# Changing a nanobody against Pseudomonas signal peptidase I

We start with a nanobody of 125 residues, modelled against signal peptidase I from Pseudomonas.

The target, which may be one domain of the protein: MNKHARFMIRALPLTALMVAASLYVTTRYGVGIDPQKNTCLDWRVFIIDKHNTSVERDGIYAFKSTQMEPYFRNGTVIIKYVRGVTGDRVTVNTDQISINGAVRGQGLLLADKLGMPTTRYVRDEIVPLDKFWFMGTSSDSFDSRYWGYVGQSEVIGKAYPIW

The starting binder: QVQLQESGGGLVQPGGSLRLSCAASGFTFSDYNTGWFRQAPGKEREFVAASSRGGVSTNYADSVKGRFTISTDNAKNTVYLQMNSLNSGDTAVYYCAADDHSDPIRPVPSFYDYWGQGTQVTVSS

Predicted complex (target, then binder):
Amino acid sequence: MNKHARFMIRALPLTALMVAASLYVTTRYGVGIDPQKNTCLDWRVFIIDKHNTSVERDGIYAFKSTQMEPYFRNGTVIIKYVRGVTGDRVTVNTDQISINGAVRGQGLLLADKLGMPTTRYVRDEIVPLDKFWFMGTSSDSFDSRYWGYVGQSEVIGKAYPIW
Amino acid sequence: QVQLQESGGGLVQPGGSLRLSCAASGFTFSDYNTGWFRQAPGKEREFVAASSRGGVSTNYADSVKGRFTISTDNAKNTVYLQMNSLNSGDTAVYYCAADDHSDPIRPVPSFYDYWGQGTQVTVSS
Repeated sequence: MNKHARFMIRALPLTALMVAASLYVTTRYGVGIDPQKNTCLDWRVFIIDKHNTSVERDGIYAFKSTQMEPYFRNGTVIIKYVRGVTGDRVTVNTDQISINGAVRGQGLLLADKLGMPTTRYVRDEIVPLDKFWFMGTSSDSFDSRYWGYVGQSEVIGKAYPIW
Repeated sequence: QVQLQESGGGLVQPGGSLRLSCAASGFTFSDYNTGWFRQAPGKEREFVAASSRGGVSTNYADSVKGRFTISTDNAKNTVYLQMNSLNSGDTAVYYCAADDHSDPIRPVPSFYDYWGQGTQVTVSS
């Protein structure tokens, strides 16, 4: 074989490998960005592993909103901590939100903006099967304390902070 | 203190275009979520368009999608609403709004902390 044919034969596998790797990366991973200075999480940029939907307590996950209009359009990607998983005890009172007795958030500051008394959101219950309780870290986080559980089918994947 | 001032309203024929401006003082729009709302006489204030801080995401009411565009000029500390293909249903007072909440809650007026005085847009044949 001449040197041009030898080069072509060696280049085809490398090109195919790079195409396959690119397809794998673009289908498996996504990027989530929070450009806000007062973030709901400690980070602004996330890599989302769409193949990791096995939700664990205290992990960061992305989900697609459903039936949260007018607050979020359907299909809006939201990234928050999961603080409650199936079987956990969730307690919400006017002062704090607890998971299995551990305080994870404080206050119902958005109740007035939602036009509801704080008693509307008070609950003490067990997280249902394949449901998850999502929370941000800020005191004004709009999270499960107001809109309840997210189901497994809505979960996009685990989010990994990079910035 | 934070102030928002709308301008650019007026009378326009159907199918025409207007560009509304909202100038801010007392804060920087790049640090705030922004939105536009409108209120026709005898009707409730309705959502028109919103932008997250930094312009990363935008949201539009179905009635204006494809016709209206929200944008920001950080150098002028001004938010714009470009309105194309106007019809009589777009006649209203248009309000600029802003908030610094950690979540981008867009189509609900009660979540916006700062409001302008409004500018009238009238579409008539």

Every structure and binding outcome here is computed, and none is measured in the laboratory. Residues are numbered sequentially along each chain, with no antibody numbering scheme.

The binder sits mostly on target loops, using its own CDR2 and CDR3 loops. CDR2 lies against the target's Pro35, Gln36 and Arg73. In CDR3, Ser102 hydrogen-bonds to target Ser138 and Asp140, while Asp103 forms a salt bridge with target Lys80. Further along, Ile105 rests on target Phe142, Pro107 and Val108 meet target Pro70 and Tyr71, and Phe111 leans on the target's helical residues Leu110, Lys113 and Leu114.

1. Following Asn59→Leu in CDR2, the binder is predicted to bind more weakly than the starting design. Asn59 lies against target Arg73, whereas the leucine variant cannot be placed reliably. A polar amide probably suits that charged neighbor better than a hydrocarbon does. We keep the starting design.

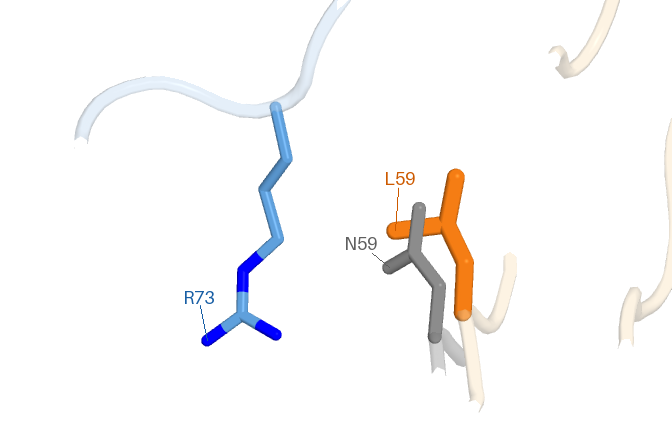
Asn59→Leu beside target Arg73, with the old side chain gray, the new one orange and the target blue. Each close-up shows one of several predicted models, with close polar atoms joined by dashes; the text counts only contacts that most of the models share.

2. The predicted outcome for Ile105→Asn in CDR3, again compared with the starting design, is a loss. Isoleucine rests on target Phe142, and with asparagine the binder's position becomes uncertain. A likely reason is that an amide pays to shed water beside an aromatic ring and gets little back. Ile105 stays.

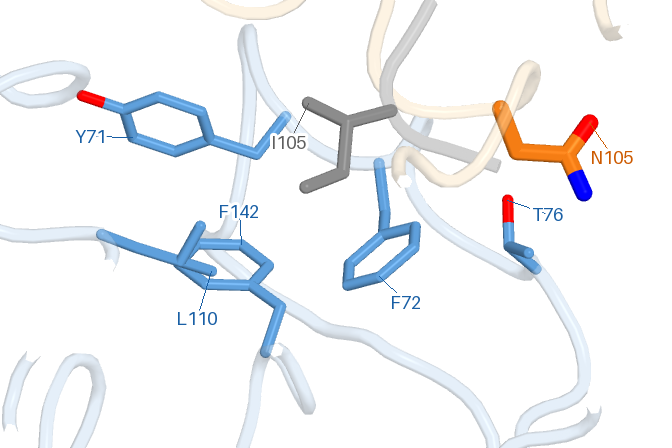
Ile105→Asn, laid onto the earlier design's pose, with target Tyr71, Phe72, Thr76, Leu110 and Phe142.

3. The effect of Val108→Tyr in CDR3 is to reduce predicted binding. Valine sits against target Pro70 and Tyr71, but no dependable arrangement emerges for the tyrosine variant. The larger ring may crowd that loop, though we have no contacts to confirm it. We keep valine.

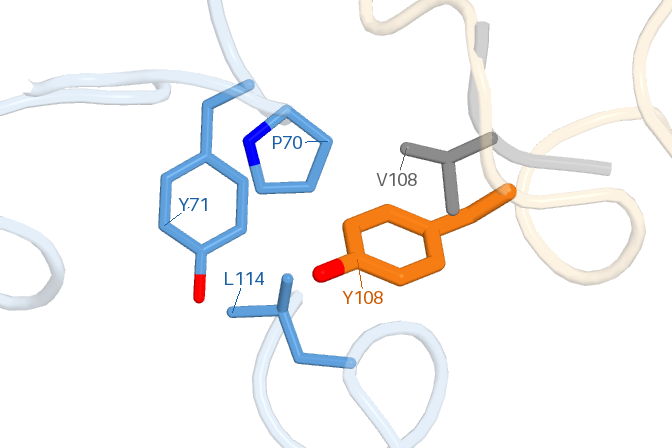
Val108→Tyr with target Pro70, Tyr71 and Leu114.

4. Next comes Val56→Phe in CDR2, and modelled binding rises. Both side chains lie against target Pro35, so the partner is unchanged. Aromatic rings often stack well on proline, and the broader face of phenylalanine may cover it better. This variant becomes the best design so far.

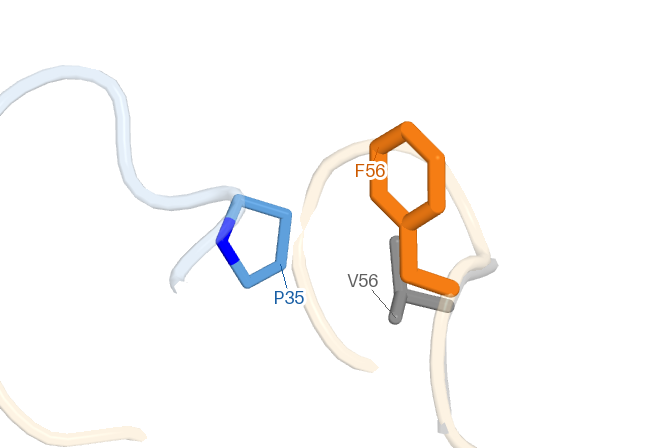
Val56→Phe beside target Pro35.

5. Pro107→Leu in CDR3 leaves the predicted complex about as stable as that of the best design so far. In that design, proline only grazes target Pro70 and Tyr71. Leucine settles against Pro70, but the closer contact brings no clear benefit here, and the change is not carried forward.

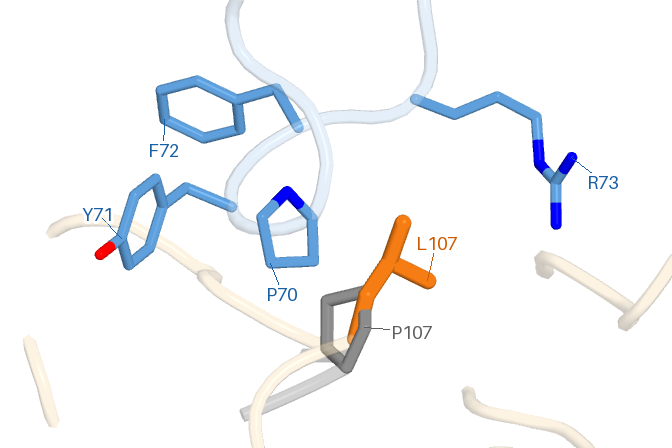
Pro107→Leu with target Pro70, Tyr71, Phe72 and Arg73.

6. Introducing Ser57→Tyr in CDR2 with Arg106→Phe and Pro107→Leu in CDR3 greatly raises predicted affinity. Ser57 has no stable partner, whereas tyrosine lies on target Ile33 and Pro35 and hydrogen-bonds to the Ile33 backbone. Arg106 merely brushes target Tyr71, whereas phenylalanine nestles against target Phe72 and Phe142. Leu107 now runs along target Pro70 through Arg73, its backbone hydrogen-bonded to that of Tyr71. Elsewhere, binder Pro104 reaches target Pro35, and binder Ile105 loosens from target Tyr71 and Phe142. Better burial of nonpolar surface plausibly explains the gain, but this variant cannot apportion the credit. All three changes go forward.

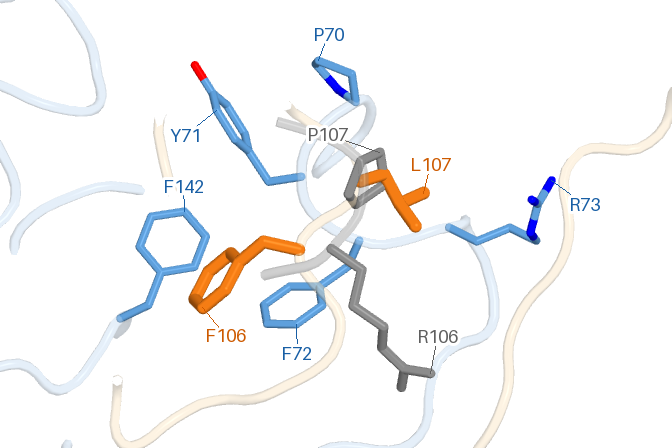
Pro107→Leu and Arg106→Phe with target Pro70, Tyr71, Phe72, Arg73 and Phe142.

7. Following Ser52→Phe in CDR2 with Ser102→Thr and Leu107→Gly in CDR3, the binder is expected to bind much more weakly. Beforehand, Ser52 touches target Pro35, Ser102 bonds to target Ser138 and Asp140, and Leu107 lines the target loop around Tyr71. Afterwards there is no trustworthy placement to inspect. Crowding at 52 and lost packing at 107 are both possible causes. We discard the set.

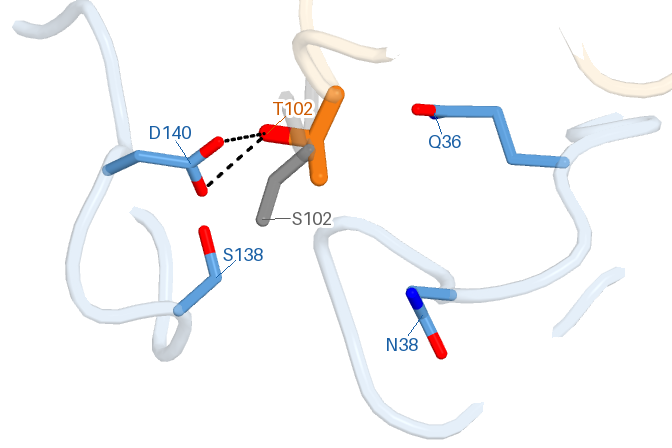
Ser102→Thr with target Gln36, Asn38, Ser138 and Asp140.

8. The computed outcome for Asp31→Gly in CDR1, Phe56→Gln in CDR2 and Ser110→His in CDR3 is a large loss against the best design so far. Position 31 skims target Lys37 either way. His110 keeps serine's hydrogen bond to the target Lys113 backbone and adds packing there. Phe56, by now resting on target Ile33, gives way to a glutamine that only grazes Ile33 and Pro35. Binder Tyr57 loses its bond to target Ile33, and binder Ser102 its backbone bond to target Asp140. Losing the ring may unsettle CDR2, but no change is isolated, and none is kept.

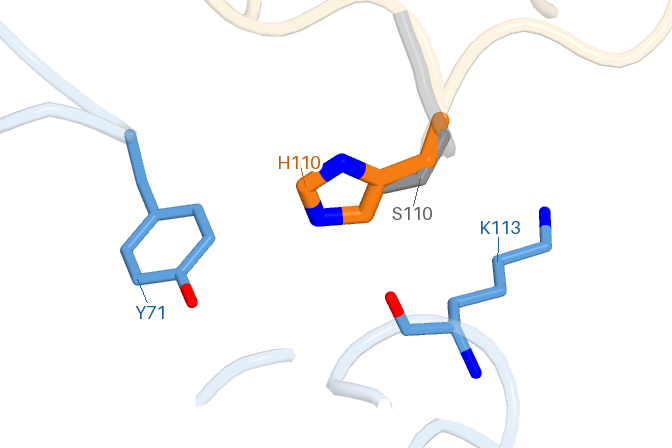
Ser110→His with target Tyr71 and Lys113.

9. The joint effect of Ser102→Thr, Pro104→Arg and Leu107→Pro, all in CDR3, is sharply reduced predicted binding. Thr102 still bonds to target Asp140 but lacks serine's hydrogen bond to Ser138. Position 104 trades target Pro35 for Phe72 and a bond to the Val77 backbone. Pro107 retains only target Pro70 and Tyr71, without the backbone bond, perhaps because proline has no amide hydrogen and constrains the loop. Any of these could contribute, and all are dropped.

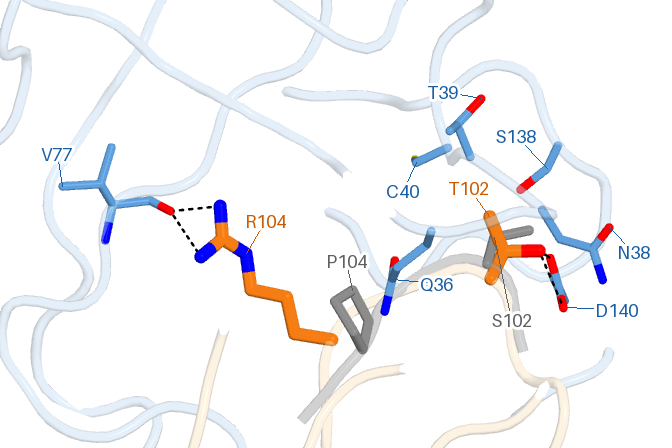
Ser102→Thr and Pro104→Arg with target residues including Gln36, Val77, Ser138 and Asp140.

10. With Ser52→Tyr in CDR2, modelled binding drops. Serine and tyrosine both touch target Pro35, so the contacts do not explain the loss. Space may simply be tight, which would also fit the earlier variant containing Phe52. Serine stays.

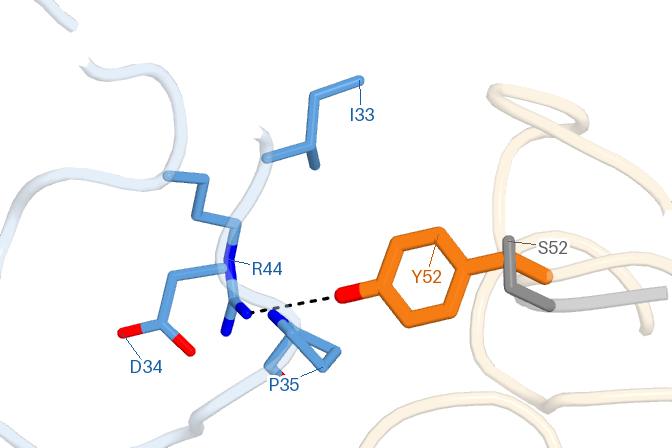
Ser52→Tyr with target Ile33, Asp34, Pro35 and Arg44.

11. Tyr57→Gly in CDR2, together with Asp100→Ser and Leu107→Pro in CDR3, strongly destabilizes the predicted complex. Glycine gives up tyrosine's hold on target Ile33 and Pro35, and proline only skims the target loop that leucine lines. Position 100 swaps a faint contact with target Lys37 for one with Asp140. Binder Arg53 and Tyr60 also lose their hydrogen bonds to target Pro35 and Arg73, respectively. Both binder loops seem to loosen, although Ile105 regains its earlier packing. Nothing is carried forward.

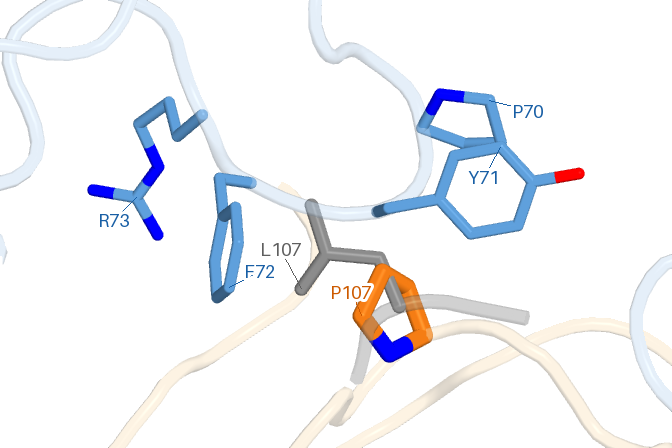
Leu107→Pro with target Pro70, Tyr71, Phe72 and Arg73.

12. Introducing Ser52→Val in CDR2 with His101→Ala and Pro104→Arg in CDR3 greatly lowers predicted affinity. In the best design so far, Ser52 and Pro104 both touch target Pro35, while His101 lies against target Lys113 and Asp140. The variant has no well-defined position on the target. Disturbing the fit around Pro35 is one possible cause, but we cannot separate the changes, and we keep none.

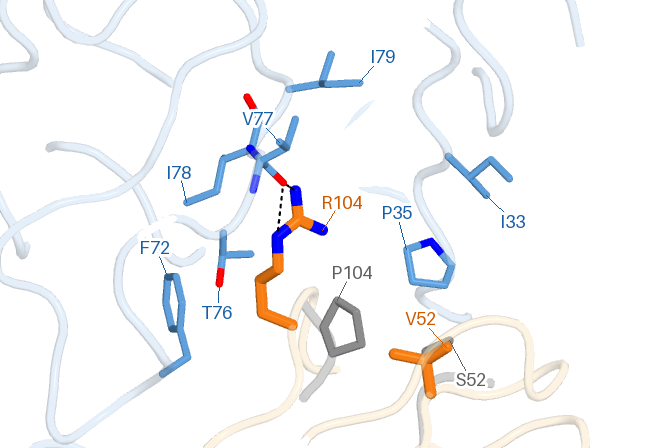
Pro104→Arg and Ser52→Val with target residues including Ile33, Pro35, Phe72 and Val77.

13. Following Asn59→Phe in CDR2, the binder is predicted to bind more weakly. Asparagine hydrogen-bonds to target Arg73 in the best design so far, while phenylalanine only leans on it. Together with the leucine result, this suggests that the site prefers a polar partner to extra nonpolar surface. Asn59 remains.

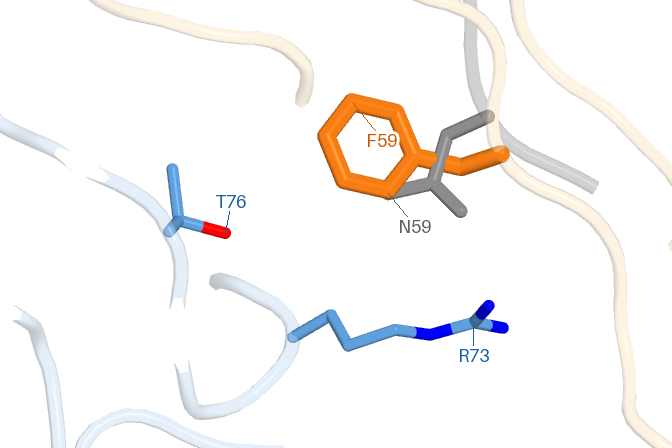
Asn59→Phe with target Arg73 and Thr76.

14. The predicted outcome for Ile105→Leu in CDR3, compared with the best design so far, is a gain. Isoleucine lightly brushes target Tyr71 and Phe72, leucine brushes only Phe72, and binder Val108 loses its contact with target Pro70. These contacts do not account for the improvement. Moving the side chain's branch away from the backbone might ease the loop's shape. We carry Leu105 forward.

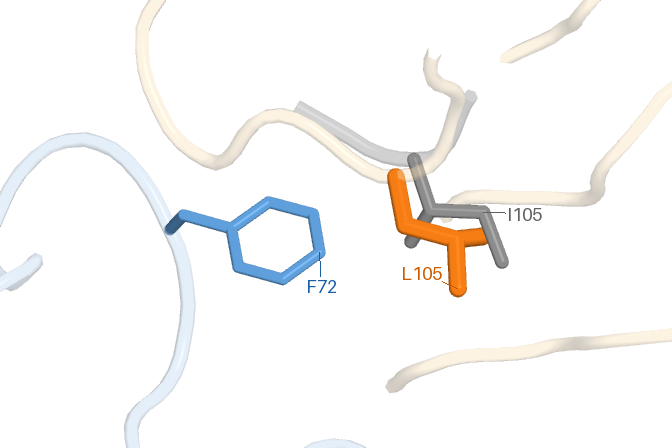
Ile105→Leu beside target Phe72.

15. The effect of Phe106→Arg in CDR3 is a steep fall in predicted binding. Phenylalanine sits against target Phe72 and Phe142, whereas arginine makes only glancing contacts with target Tyr71, Leu110, Asp140 and Phe142. Binder Leu107 also loses its backbone bond to target Tyr71. This single reversal shows that Phe106 matters in its own right, probably by filling an aromatic patch and steadying its neighbor. We keep it.

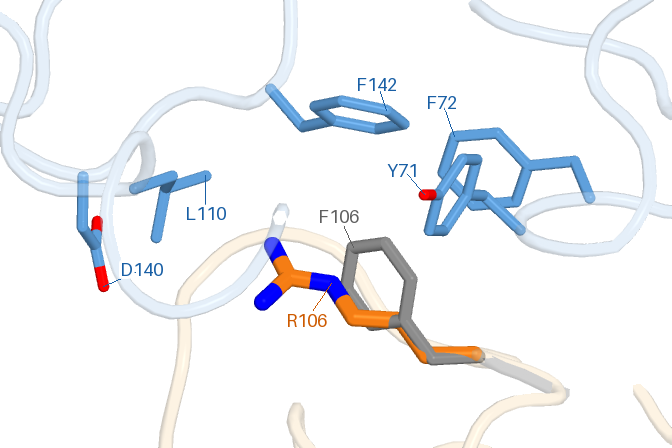
Phe106→Arg with target Tyr71, Phe72, Leu110, Asp140 and Phe142.

16. Next is Asp103→Phe in CDR3, and modelled binding drops. Aspartate forms a salt bridge with target Lys80 and a hydrogen bond to the target Phe142 backbone. Phenylalanine touches target Phe72, Ile78, Lys80 and Phe142 but can make neither bond. Binder Phe106 also loses target Phe72, which binder Leu105 now presses against. The added packing apparently cannot repay those losses, and Asp103 stays.

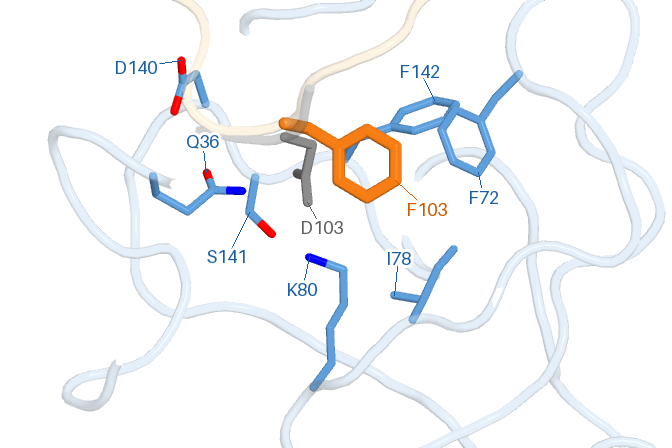
Asp103→Phe with target residues including Phe72, Ile78, Lys80 and Phe142.

17. Arg53→Thr in CDR2 leaves the predicted stability of the complex about unchanged. Arginine lies along target Pro35 and Lys37 and hydrogen-bonds to the Pro35 backbone. Threonine still touches Pro35 but bonds to target Gln36 instead, while binder Asn33 and Asp100 gain hydrogen bonds to target Gln36 and Asn38, respectively. This looks like an even exchange of polar contacts, and Arg53 is retained.

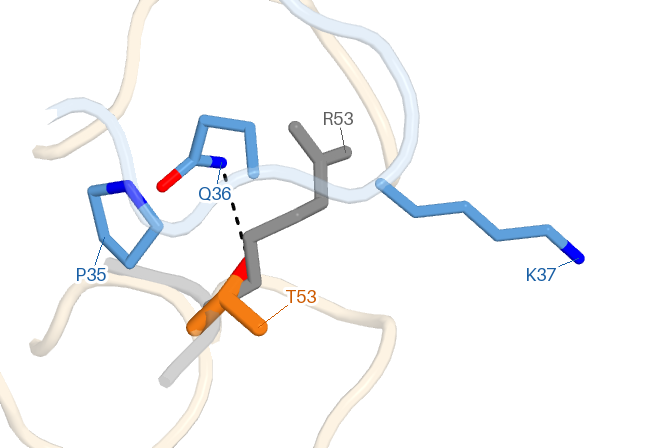
Arg53→Thr with target Pro35, Gln36 and Lys37.

The best design overall is variant 14, which carries Val56→Phe, Ser57→Tyr, Ile105→Leu, Arg106→Phe and Pro107→Leu. It is predicted to bind far better than the starting design, and its interface is modelled with confidence.

Its sequence: QVQLQESGGGLVQPGGSLRLSCAASGFTFSDYNTGWFRQAPGKEREFVAASSRGGFYTNYADSVKGRFTISTDNAKNTVYLQMNSLNSGDTAVYYCAADDHSDPLFLVPSFYDYWGQGTQVTVSS

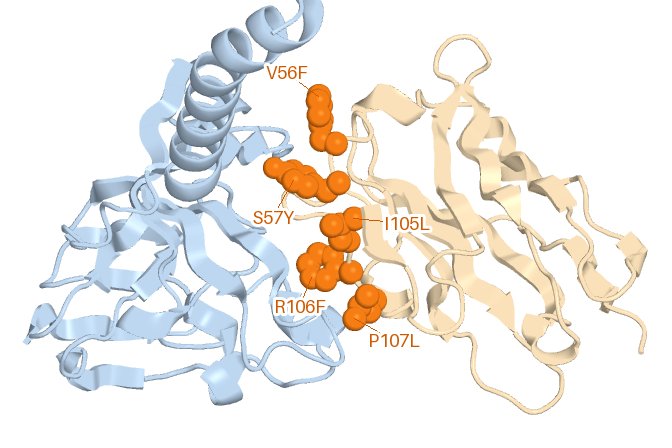
The whole final complex, with the target pale blue, the binder pale orange and the side chains that differ from the start as orange spheres.

So what does this target want from a binder? The predictions favor nonpolar side chains on its hydrophobic patches. The clearest case is binder Phe106 against target Phe72 and Phe142. Beside it, Leu107 follows the target loop from Pro70 to Arg73, although it brings no gain when introduced alone. At binder position 105, leucine is favored over isoleucine despite little direct contact. Around target Ile33 and Pro35, the predictions favor aromatic rings at binder positions 56 and 57, though only Phe56 is tested by itself.

They also favor keeping the polar anchors: binder Asp103 for target Lys80, and binder Asn59 for target Arg73. Binder Ser102, bonded to target Ser138 and Asp140, looks worth preserving, but it changes only alongside other residues. The binder's Asp62, Asp100 and Asp113 pair with target Arg73, Lys37 and Lys113, respectively, and its Phe111 covers the helical patch, though their separate contributions are untested.

The predictions argue against bulky rings at binder positions 52 and 108, hydrophobic replacements at 59 and 103, asparagine at 105 and arginine at 106. More contact is not enough on its own: the favored side chains bring nonpolar surface to nonpolar surface while leaving the target's charged groups with suitable partners.